Substitutions in a nanobody designed against the repressor YtrA

The target was the HTH-type transcriptional repressor YtrA from the Terrabacteria group.

Target sequence: MNIIISNSSQEPIYEQIYKQIKNSIIMGEIKTGELLPSIRNLARELQISVITSKRAYEELERDGFIETVPGRGSYVSEQSAEMLKEKRMRMVEEKLFEIVSDSKMLGISLAELHQMLDLIFGEE

Starting nanobody, numbered sequentially rather than by an antibody scheme: QVQLQESGGGLVQAGGSLRLSCAASERDDDIDFMGWFRQGPGKEREFAAAIEWINGFTYYADSVKGRFTISRDNDKNTVYLQMNSLKPDDTAVYYCAAIELDENNDDVEYFPYAYWGQGTQVTVSS

Predicted complex (target, then binder):
């Protein structure tokens, strides 16, 4: 899990952590049922207060992305599987929108996009 | 169980300095904060200072900011409170406290500290 903290950002650090973990869950980089680092290990790794890591996890739990079991840790919530699937589909759609927009600016045709997609989807 | 033992209290003239120590009987890896509270004659117990164990972030009450410095020695499971420019109003029993964070907590001074020392008297004479 790669979290990058910007001290020059206008966003509070806990909100930066929240958004990056949420996006990792939605993109499937962290899978349903997967164990997250403890709030203490996250704080140590990022060199932030444990209050900040705890706040980020509380917000993720409040929004249904993770569940915390006392004594066992925090893990990606299984009860949000349908919500995660829907959010992943929306992210795919947003990326396609950006690709199409850029392609039109470059003069790339729909037929050329189809050829690119066929290659990428059937290939590595 | 963690047991906390304070030391370093005593009598000092105004403007003087004292250093308090608080040793934990054993270090639990889950203790997140250690700090100092004080209770003056006829007053309620109030927050003075705290330190986060993992990364060393420090927190001070406004009344002691700039005069008191909290620090830690990870190897000895000990926190210190260096008190400079002492005033008669600093006269109090100073209590060491510690907490493991496990629930939503707002501010360091309002944490539900679970472990407390017996206190050490600091008296500042005019």
């Amino acid at each position: 899990m790669n979290i990058i903290i910007s001290n020059s950002s206008q966003e509070p650090i806990y909100e930066q952590i929240y958004k990056q973990i949420k996006n990792s869950i939605i993109m499937g980089e962290i899978k349903t049922g997967e164990l997250l680092p403890s709030i203490r290990n996250l704080a140590r790794e990022l060199q932030i207060s444990v209050i900040t890591s705890k706040r980020a996890y509380e917000e993720l739990e409040r929004d249904g992305f993770i569940e915390t079991v006392p004594g066992r840790g925090s893990y990606v919530s299984e009860q949000s599987a349908e919500m995660l699937k829907e959010k992943r589909m929306r992210m795919v759609e947003e990326k396609l929108f950006e690709i199409v927009s850029d392609s039109k600016m470059l003069g790339i045709s729909l037929a050329e996009l189809h050829q690119m997609l066929d290659l990428i989807f059937g290939e590595e | 169980q963690v047991q906390l033992q304070e030391s370093g209290g005593g009598l000092v003239q105004a403007g003087g300095s004292l250093r308090l120590s608080c040793a934990a009987s054993e270090r639990d890896d889950d203790i997140d904060f250690m700090g100092w509270f004080r209770q003056g004659p006829g007053k309620e117990r109030e927050f003075a200072a705290a330190i986060e164990w993992i990364n060393g972030f420090t927190y001070y009450a406004d009344s002691v900011k700039g005069r008191f410095t909290i620090s830690r020695d990870n190897d000895k499971n000990t926190v210190y409170l260096q008190m400079n420019s002492l005033k008669p109003d600093d006269t109090a029993v100073y209590y060491c406290a510690a907490i493991e964070l496990d629930e939503n907590n707002d501010d360091v001074e309002y944490f539900p500290y679970a472990y407390w020392g017996q206190g050490t008297q600091v008296t500042v004479s005019s």

None of these binders was made or assayed, and all structures and effects on binding are computed predictions.

In round 1, the binder substitutions E103R+N104D+P112E left predicted binding essentially unchanged. In CDR3, R103 kept the backbone hydrogen bond to target K54, packed against target K54 and E58, and added a salt bridge to target E61 and a hydrogen bond to target T68. However, binder position 104 lost its packing on target E58, as did binder F111 on target I51, so gains and losses may have cancelled. Position 112 made no lasting contact. The starting nanobody remained the working design.

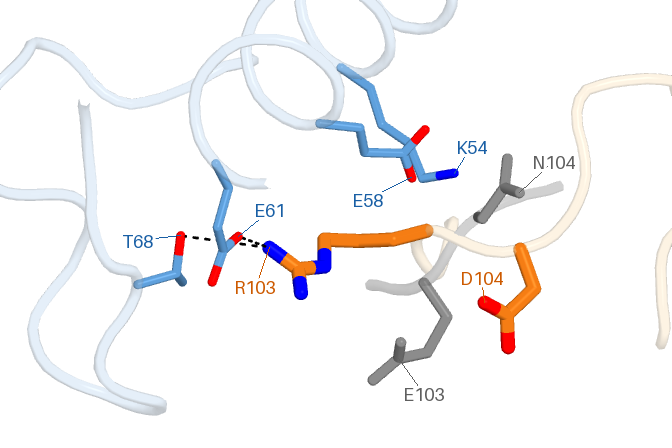
E103R and N104D with target K54, E58, E61 and T68, showing old side chains in gray, new ones in orange and target residues in blue. Only one of the repeated predictions is pictured each time, with dashes for its possible hydrogen bonds; a bond that most other predictions lack is treated as absent in the text.

Round 2 tested N55S+Y59R+E103D, and predicted binding was weaker. Binder N55 in CDR2 had hydrogen-bonded to the backbone of target A43 and I48, which a shorter serine may not reach. Binder Y59 had only grazed target S49 and I51, and E103 had bonded to target K54 through backbone. The variant could not be placed reliably, so its new contacts were unknown, and it was dropped.

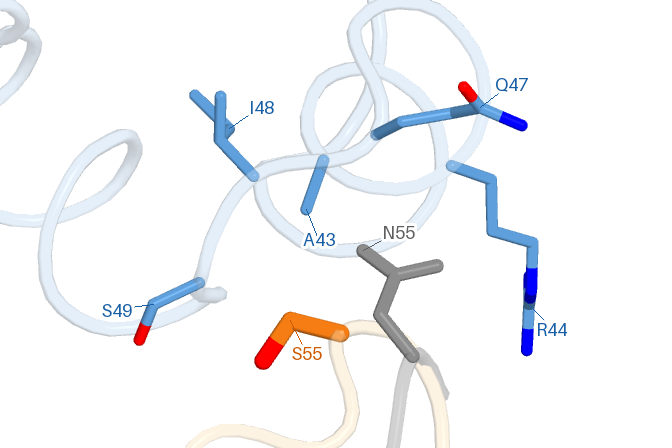
N55S beside target A43, R44, Q47, I48 and S49.

F33L+F57L+D102E, in round 3, also reduced predicted binding. Binder F33 in CDR1 had rested on target I51, and F57 in CDR2 on target I48 and S49, while D102 lay at the margin of target K54. Two leucines offer less packing surface than two rings, but no dependable model emerged to support that explanation.

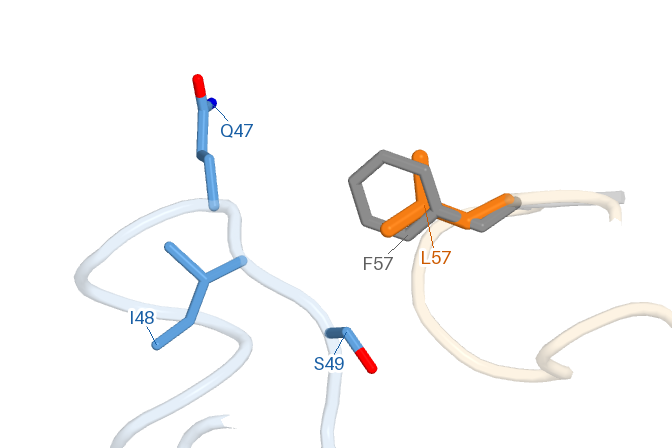
F57L with target Q47, I48 and S49.

In round 4, I54F+E100K+E103D was computed to be unfavorable. Binder I54 in CDR2 had packed against target R40 and R44, where a phenyl ring may be too bulky. E100K also put a positive charge at a position near target R40. With the variant's orientation uncertain, neither effect could be separated from the shortening of binder residue 103.

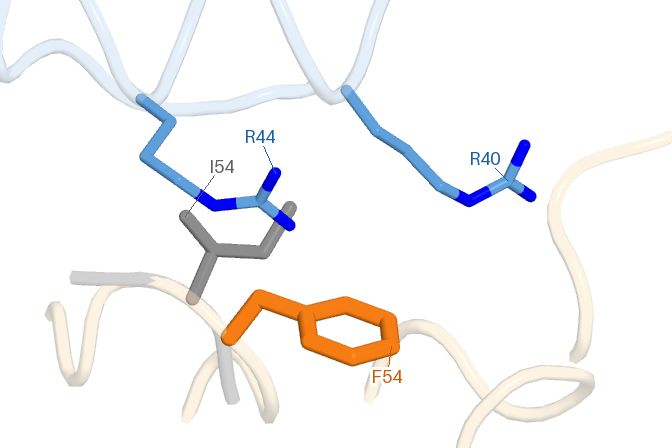
I54F next to target R40 and R44.

Round 5 introduced F33I+N104D+P112E, and predicted binding was improved. Binder I33 packed on target I51 as phenylalanine had, D104 only brushed target K54 and E58, and E112 had no stable partner on the target. The gains appeared elsewhere: binder Y59 hydrogen-bonded to target S49 and packed on target I51, and D102 made a backbone hydrogen bond to target K54. The loops may have settled differently, although no single substitution could be credited. This variant became the working design.

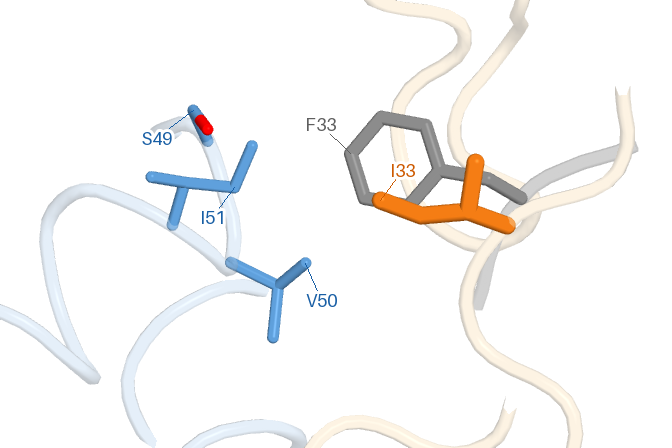
F33I with target S49, V50 and I51.

With I54E+D104N+F111Y in round 6, predicted binding was much weaker. Glutamate might seem suited to target R40 and R44, but binder I54 had packed against them, and arginine has a hydrocarbon stem that can favor a nonpolar neighbor. F111Y added a hydroxyl to the CDR3 ring lying on target I51, and D104N reversed an earlier change. No reliable complex was obtained to apportion the loss.

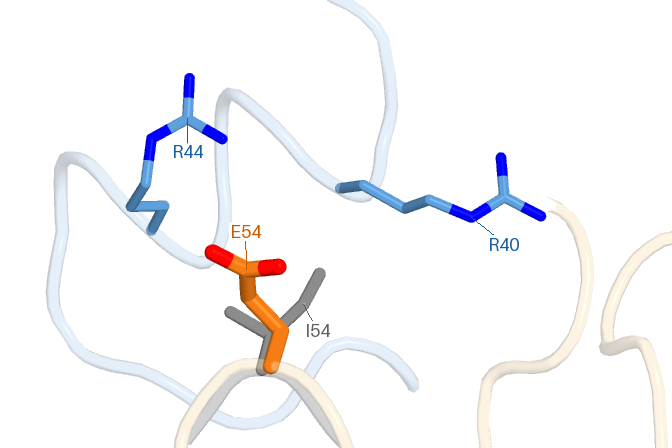
I54E beside target R40 and R44.

Round 7, L101R+D104T+F111Y, sharply reduced predicted binding. Binder L101 in CDR3 had lain against target V50 and K54, so arginine would bring a positive charge toward a nonpolar side chain and a lysine. That mismatch remained an inference, because the binding mode was unresolved and both the peripheral D104 and the ring on target I51 had changed too.

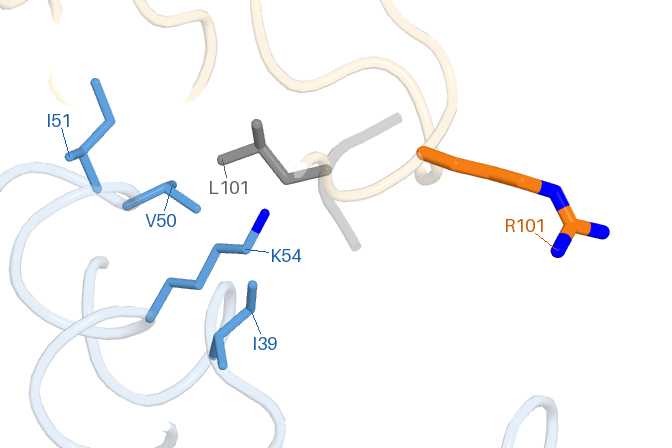
L101R among target I39, V50, I51 and K54.

D32K+N105D+F111V was computed to be strongly unfavorable in round 8. Binder D32 in CDR1 had formed a salt bridge with target R40, which lysine would be expected to repel. N105D added an acid near target E58, and F111V shrank the side chain covering target I51. Any of these could have contributed, and the variant had no trustworthy placement.

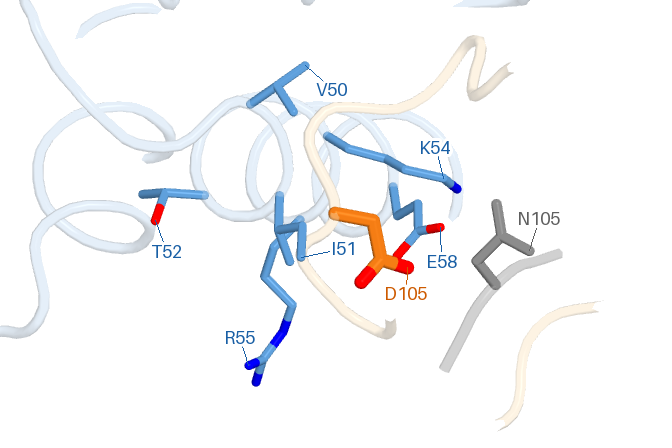
N105D, overlaid on the earlier design's pose, with target V50, I51, T52, K54, R55 and E58.

In round 9, I54L+D104E+F111R gave weaker predicted binding. Binder L54 packed on target A43, R44 and V50, giving up the contact isoleucine had made with target R40, and E104 remained peripheral. R111 made no persistent contact, and binder Y59 also lost its packing on target I51. Removing two rings from that hydrophobic residue plausibly contributed. The round 5 variant remained the working design.

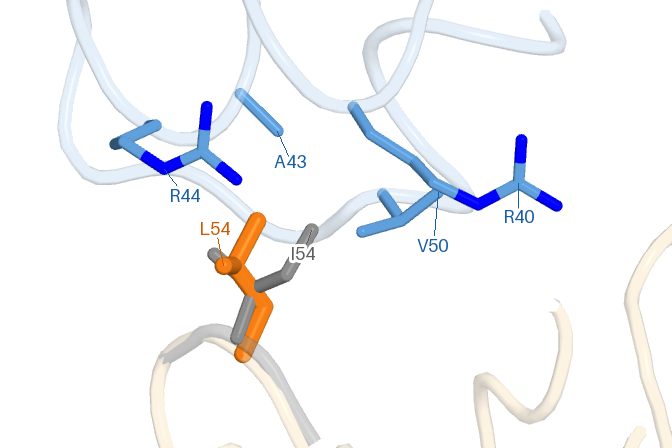
I54L with target R40, A43, R44 and V50.

Round 10 combined I99A+E103R+A114S, and predicted binding was much stronger. Binder E103 had contacted target T68 but sat close to the like charges of target E58 and E61, whereas R103 formed a salt bridge with that E61. Binder D104 and N105 gained backbone hydrogen bonds to target E58 and K54, respectively, although D104 now lay near a like charge, and I33 and Y59 no longer packed on target I51. Positions 99 and 114 made no lasting contact but may have influenced loop shape. Charge reversal probably helped, yet it was not isolated here and had brought no net gain in round 1. All three substitutions entered the working design.

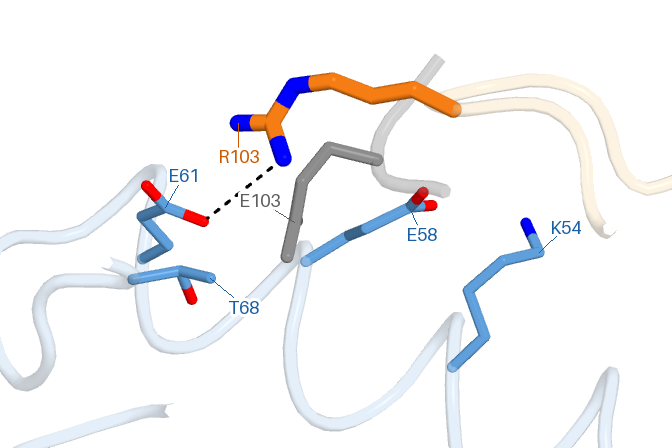
E103R with target K54, E58, E61 and T68.

Predicted binding was greatly reduced by D32N+V108P+F111Y in round 11. A neutral asparagine could not preserve the salt bridge from binder D32 to target R40. Binder V108 had only skimmed target I51, but proline could have constrained CDR3, and the ring at 111 was again altered. The modelled complex was too uncertain to distinguish these effects.

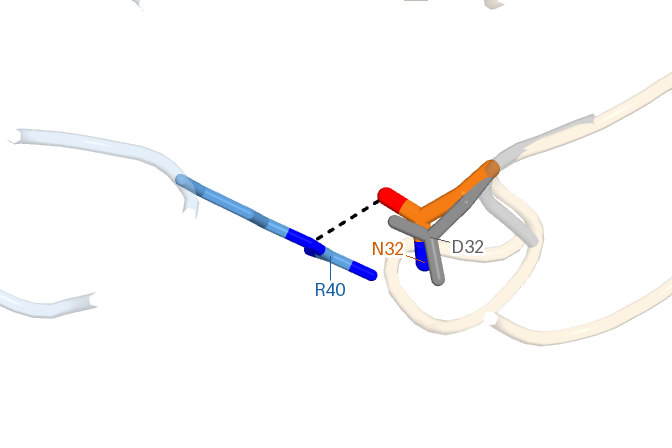
D32N beside target R40.

Round 12 tested L101D+D102H+F111D, which was computed to be highly unfavorable. Aspartates replaced two hydrophobic binder residues, L101 on target V50 and K54 and F111 on target I51, and burying charges there would probably be costly. Histidine may also have disturbed the backbone hydrogen bond between binder residue 102 and target K54. No well-defined binding mode was found.

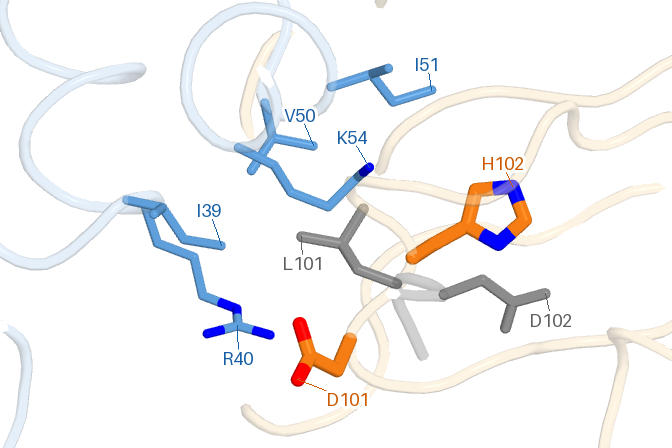
L101D and D102H, superimposed on the earlier design's pose, with target I39, R40, V50, I51 and K54.

For F57I+D106I+F111Y in round 13, predicted binding was far weaker. Binder D106 in CDR3 had packed on target I51 and formed salt bridges with target K54 and R55, which isoleucine cannot do. The binder also lost the ring that had covered target I48 and S49 and carried tyrosine at 111. Its new contacts could not be assigned.

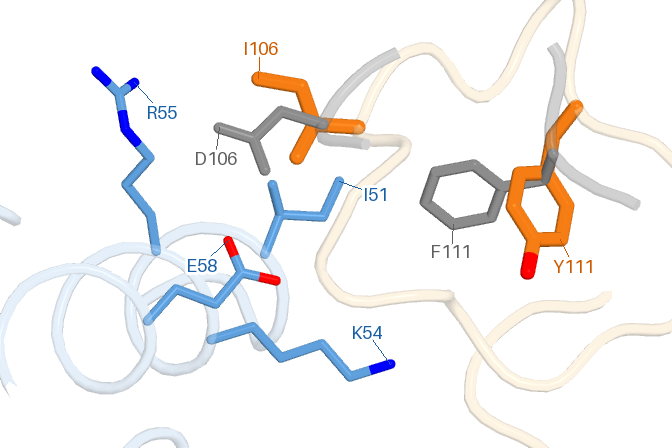
D106I and F111Y with target I51, K54, R55 and E58.

In round 14, D29Y+L101M+D106V markedly reduced predicted binding. Binder M101 kept leucine's contacts and reached target I39 and I51 as well, while position 29 in CDR1 stayed at the fringe of target R40. V106 still packed on target I51, but the salt bridges to target K54 and R55 were gone, along with binder D104's backbone bond to target E58. Broader nonpolar packing apparently did not compensate for these polar interactions.

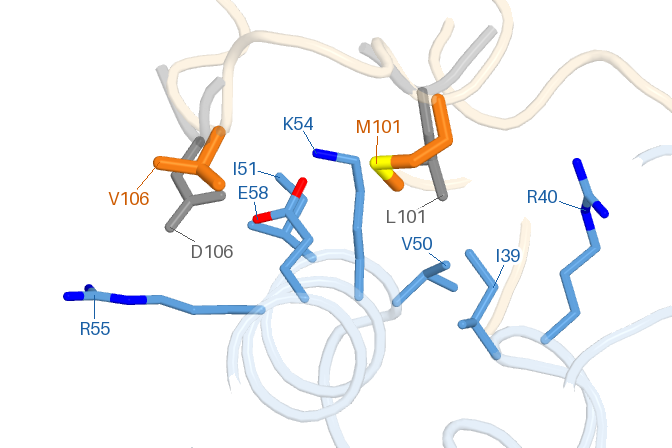
L101M and D106V with target I39, V50, I51, K54, R55 and E58.

R103E+E112K+Y113W, in round 15, weakened predicted binding. The restored binder E103 lost the salt bridge to target E61 and made only glancing contact with target K54 and E58. Binder D104 lost its backbone bond to target E58, although Y59 regained packing on target I51. Positions 112 and 113 had no sustained contact, so the result was consistent with a benefit from R103 without isolating it.

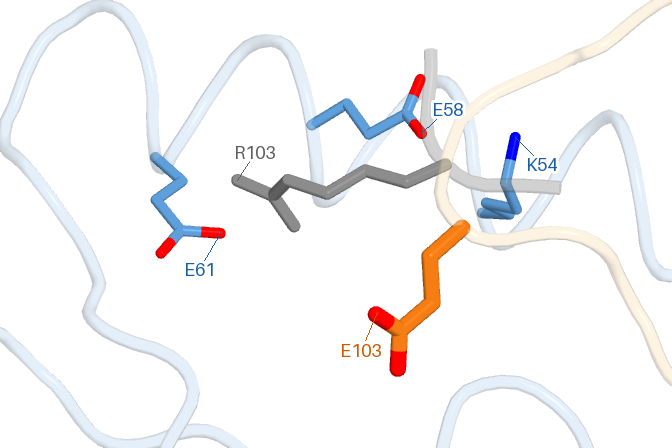
R103E near target K54, E58 and E61.

Round 16 introduced N55I+F57L+L101Q, and predicted binding was much weaker. An isoleucine side chain cannot make the hydrogen bonds that binder N55 had made to the backbone of target A43 and I48. Leucine removed the aromatic face from target I48 and S49, and glutamine brought a polar group toward target V50. These remained chemical expectations, since the variant could not be positioned with confidence.

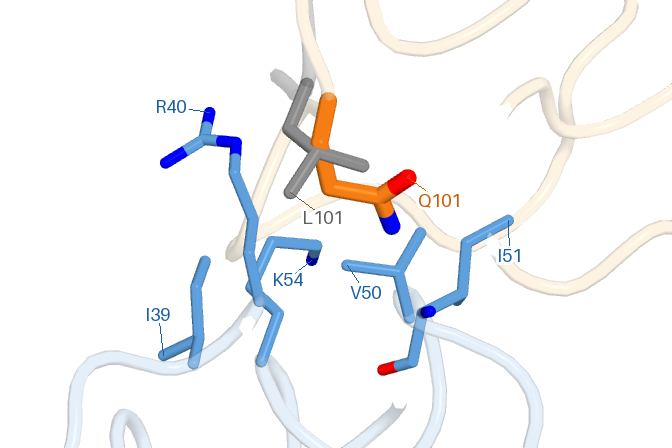
L101Q, laid over the earlier design's pose, with target I39, R40, V50, I51 and K54.

In round 17, D32L+L101F+F111E was computed to be very unfavorable. The binder lost the acid that had paired with target R40 and gained one where F111 had met nonpolar target I51. Phenylalanine at 101 may also have crowded target V50 and K54, although no credible structure was available to check this.

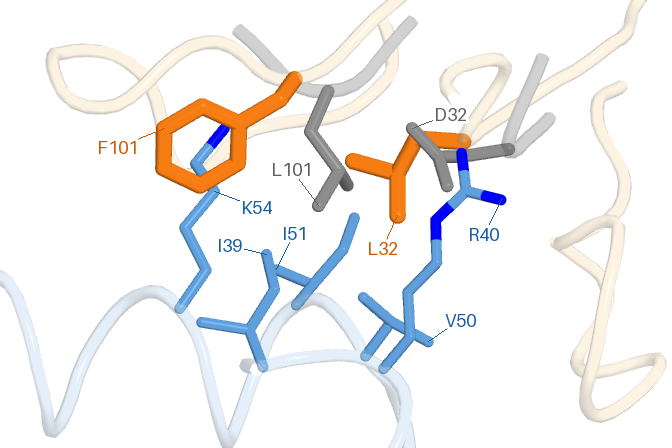
L101F and D32L with target I39, R40, V50, I51 and K54.

D32T+L101I+D104N greatly reduced predicted binding in round 18. Binder T32 packed on target V50 instead of pairing with target R40, which binder D30 took over, and I101 added target I39 to leucine's contacts. N104 lost both the backbone bond to target E58 and a salt bridge to target R62, while binder D106 lost its contacts with target I51 and R55. The replacement salt bridge and extra packing seemingly did not offset the loosening of CDR3.

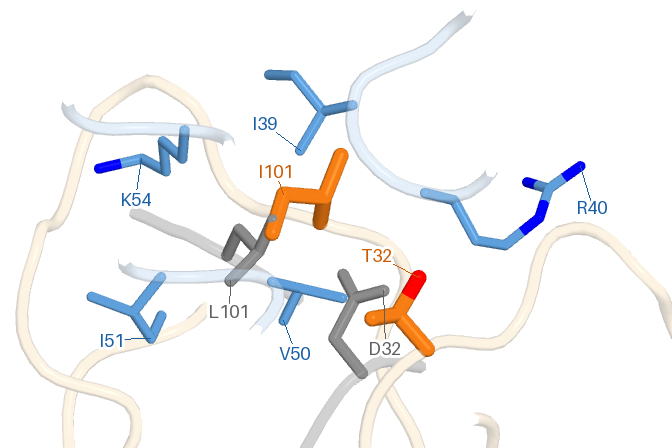
L101I and D32T with target I39, R40, V50, I51 and K54.

The best design overall was the working design from round 10, carrying F33I+I99A+E103R+N104D+P112E+A114S. Its predicted binding was much stronger than that of the starting nanobody, and its interface was modelled with moderate confidence.

Final sequence: QVQLQESGGGLVQAGGSLRLSCAASERDDDIDIMGWFRQGPGKEREFAAAIEWINGFTYYADSVKGRFTISRDNDKNTVYLQMNSLKPDDTAVYYCAAAELDRDNDDVEYFEYSYWGQGTQVTVSS

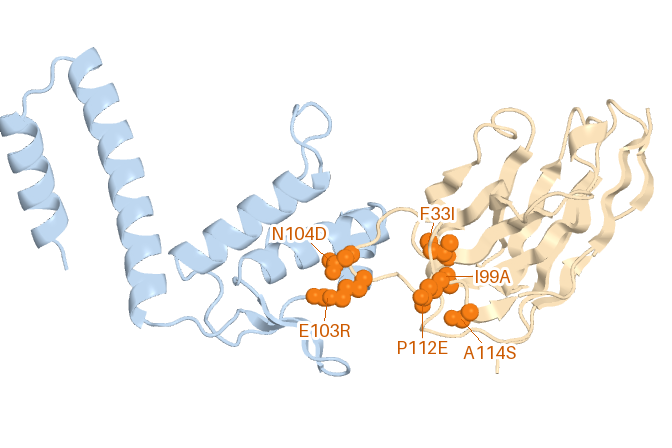
The final complex, with the target in pale blue, the binder in pale orange and side chains that differ from the start as orange spheres.

The predictions favored a binder that covered target I48 to I51 with hydrogen bonds and hydrophobic side chains. In CDR2, this meant E52 bonding to target S49 and the V50 backbone, Y59 bonding to target S49, the N55 amide reaching the backbone of target A43 and I48, an aromatic F57 over target I48 and S49, and a nonpolar I54 against target R40 and R44. In CDR3, it meant L101 on target V50 and K54, and F111 on target I51. Around this patch, they favored complementary charges: binder D32 for target R40, D106 for target K54 and R55, D104 for target R62, and R103 for target E61, supported by backbone hydrogen bonds at binder positions 102, 104 and 105.

The predictions disfavored removing the acids at binder positions 32 and 106, replacing N55 or the ring at 57, and putting charged or polar groups at 54, 101 or 111. Even conservative replacements at those three positions appeared only in variants with weaker predicted binding, and added packing did not rescue variants that lost salt bridges. Because substitutions were always made in combination, each of these positional preferences remained an inference.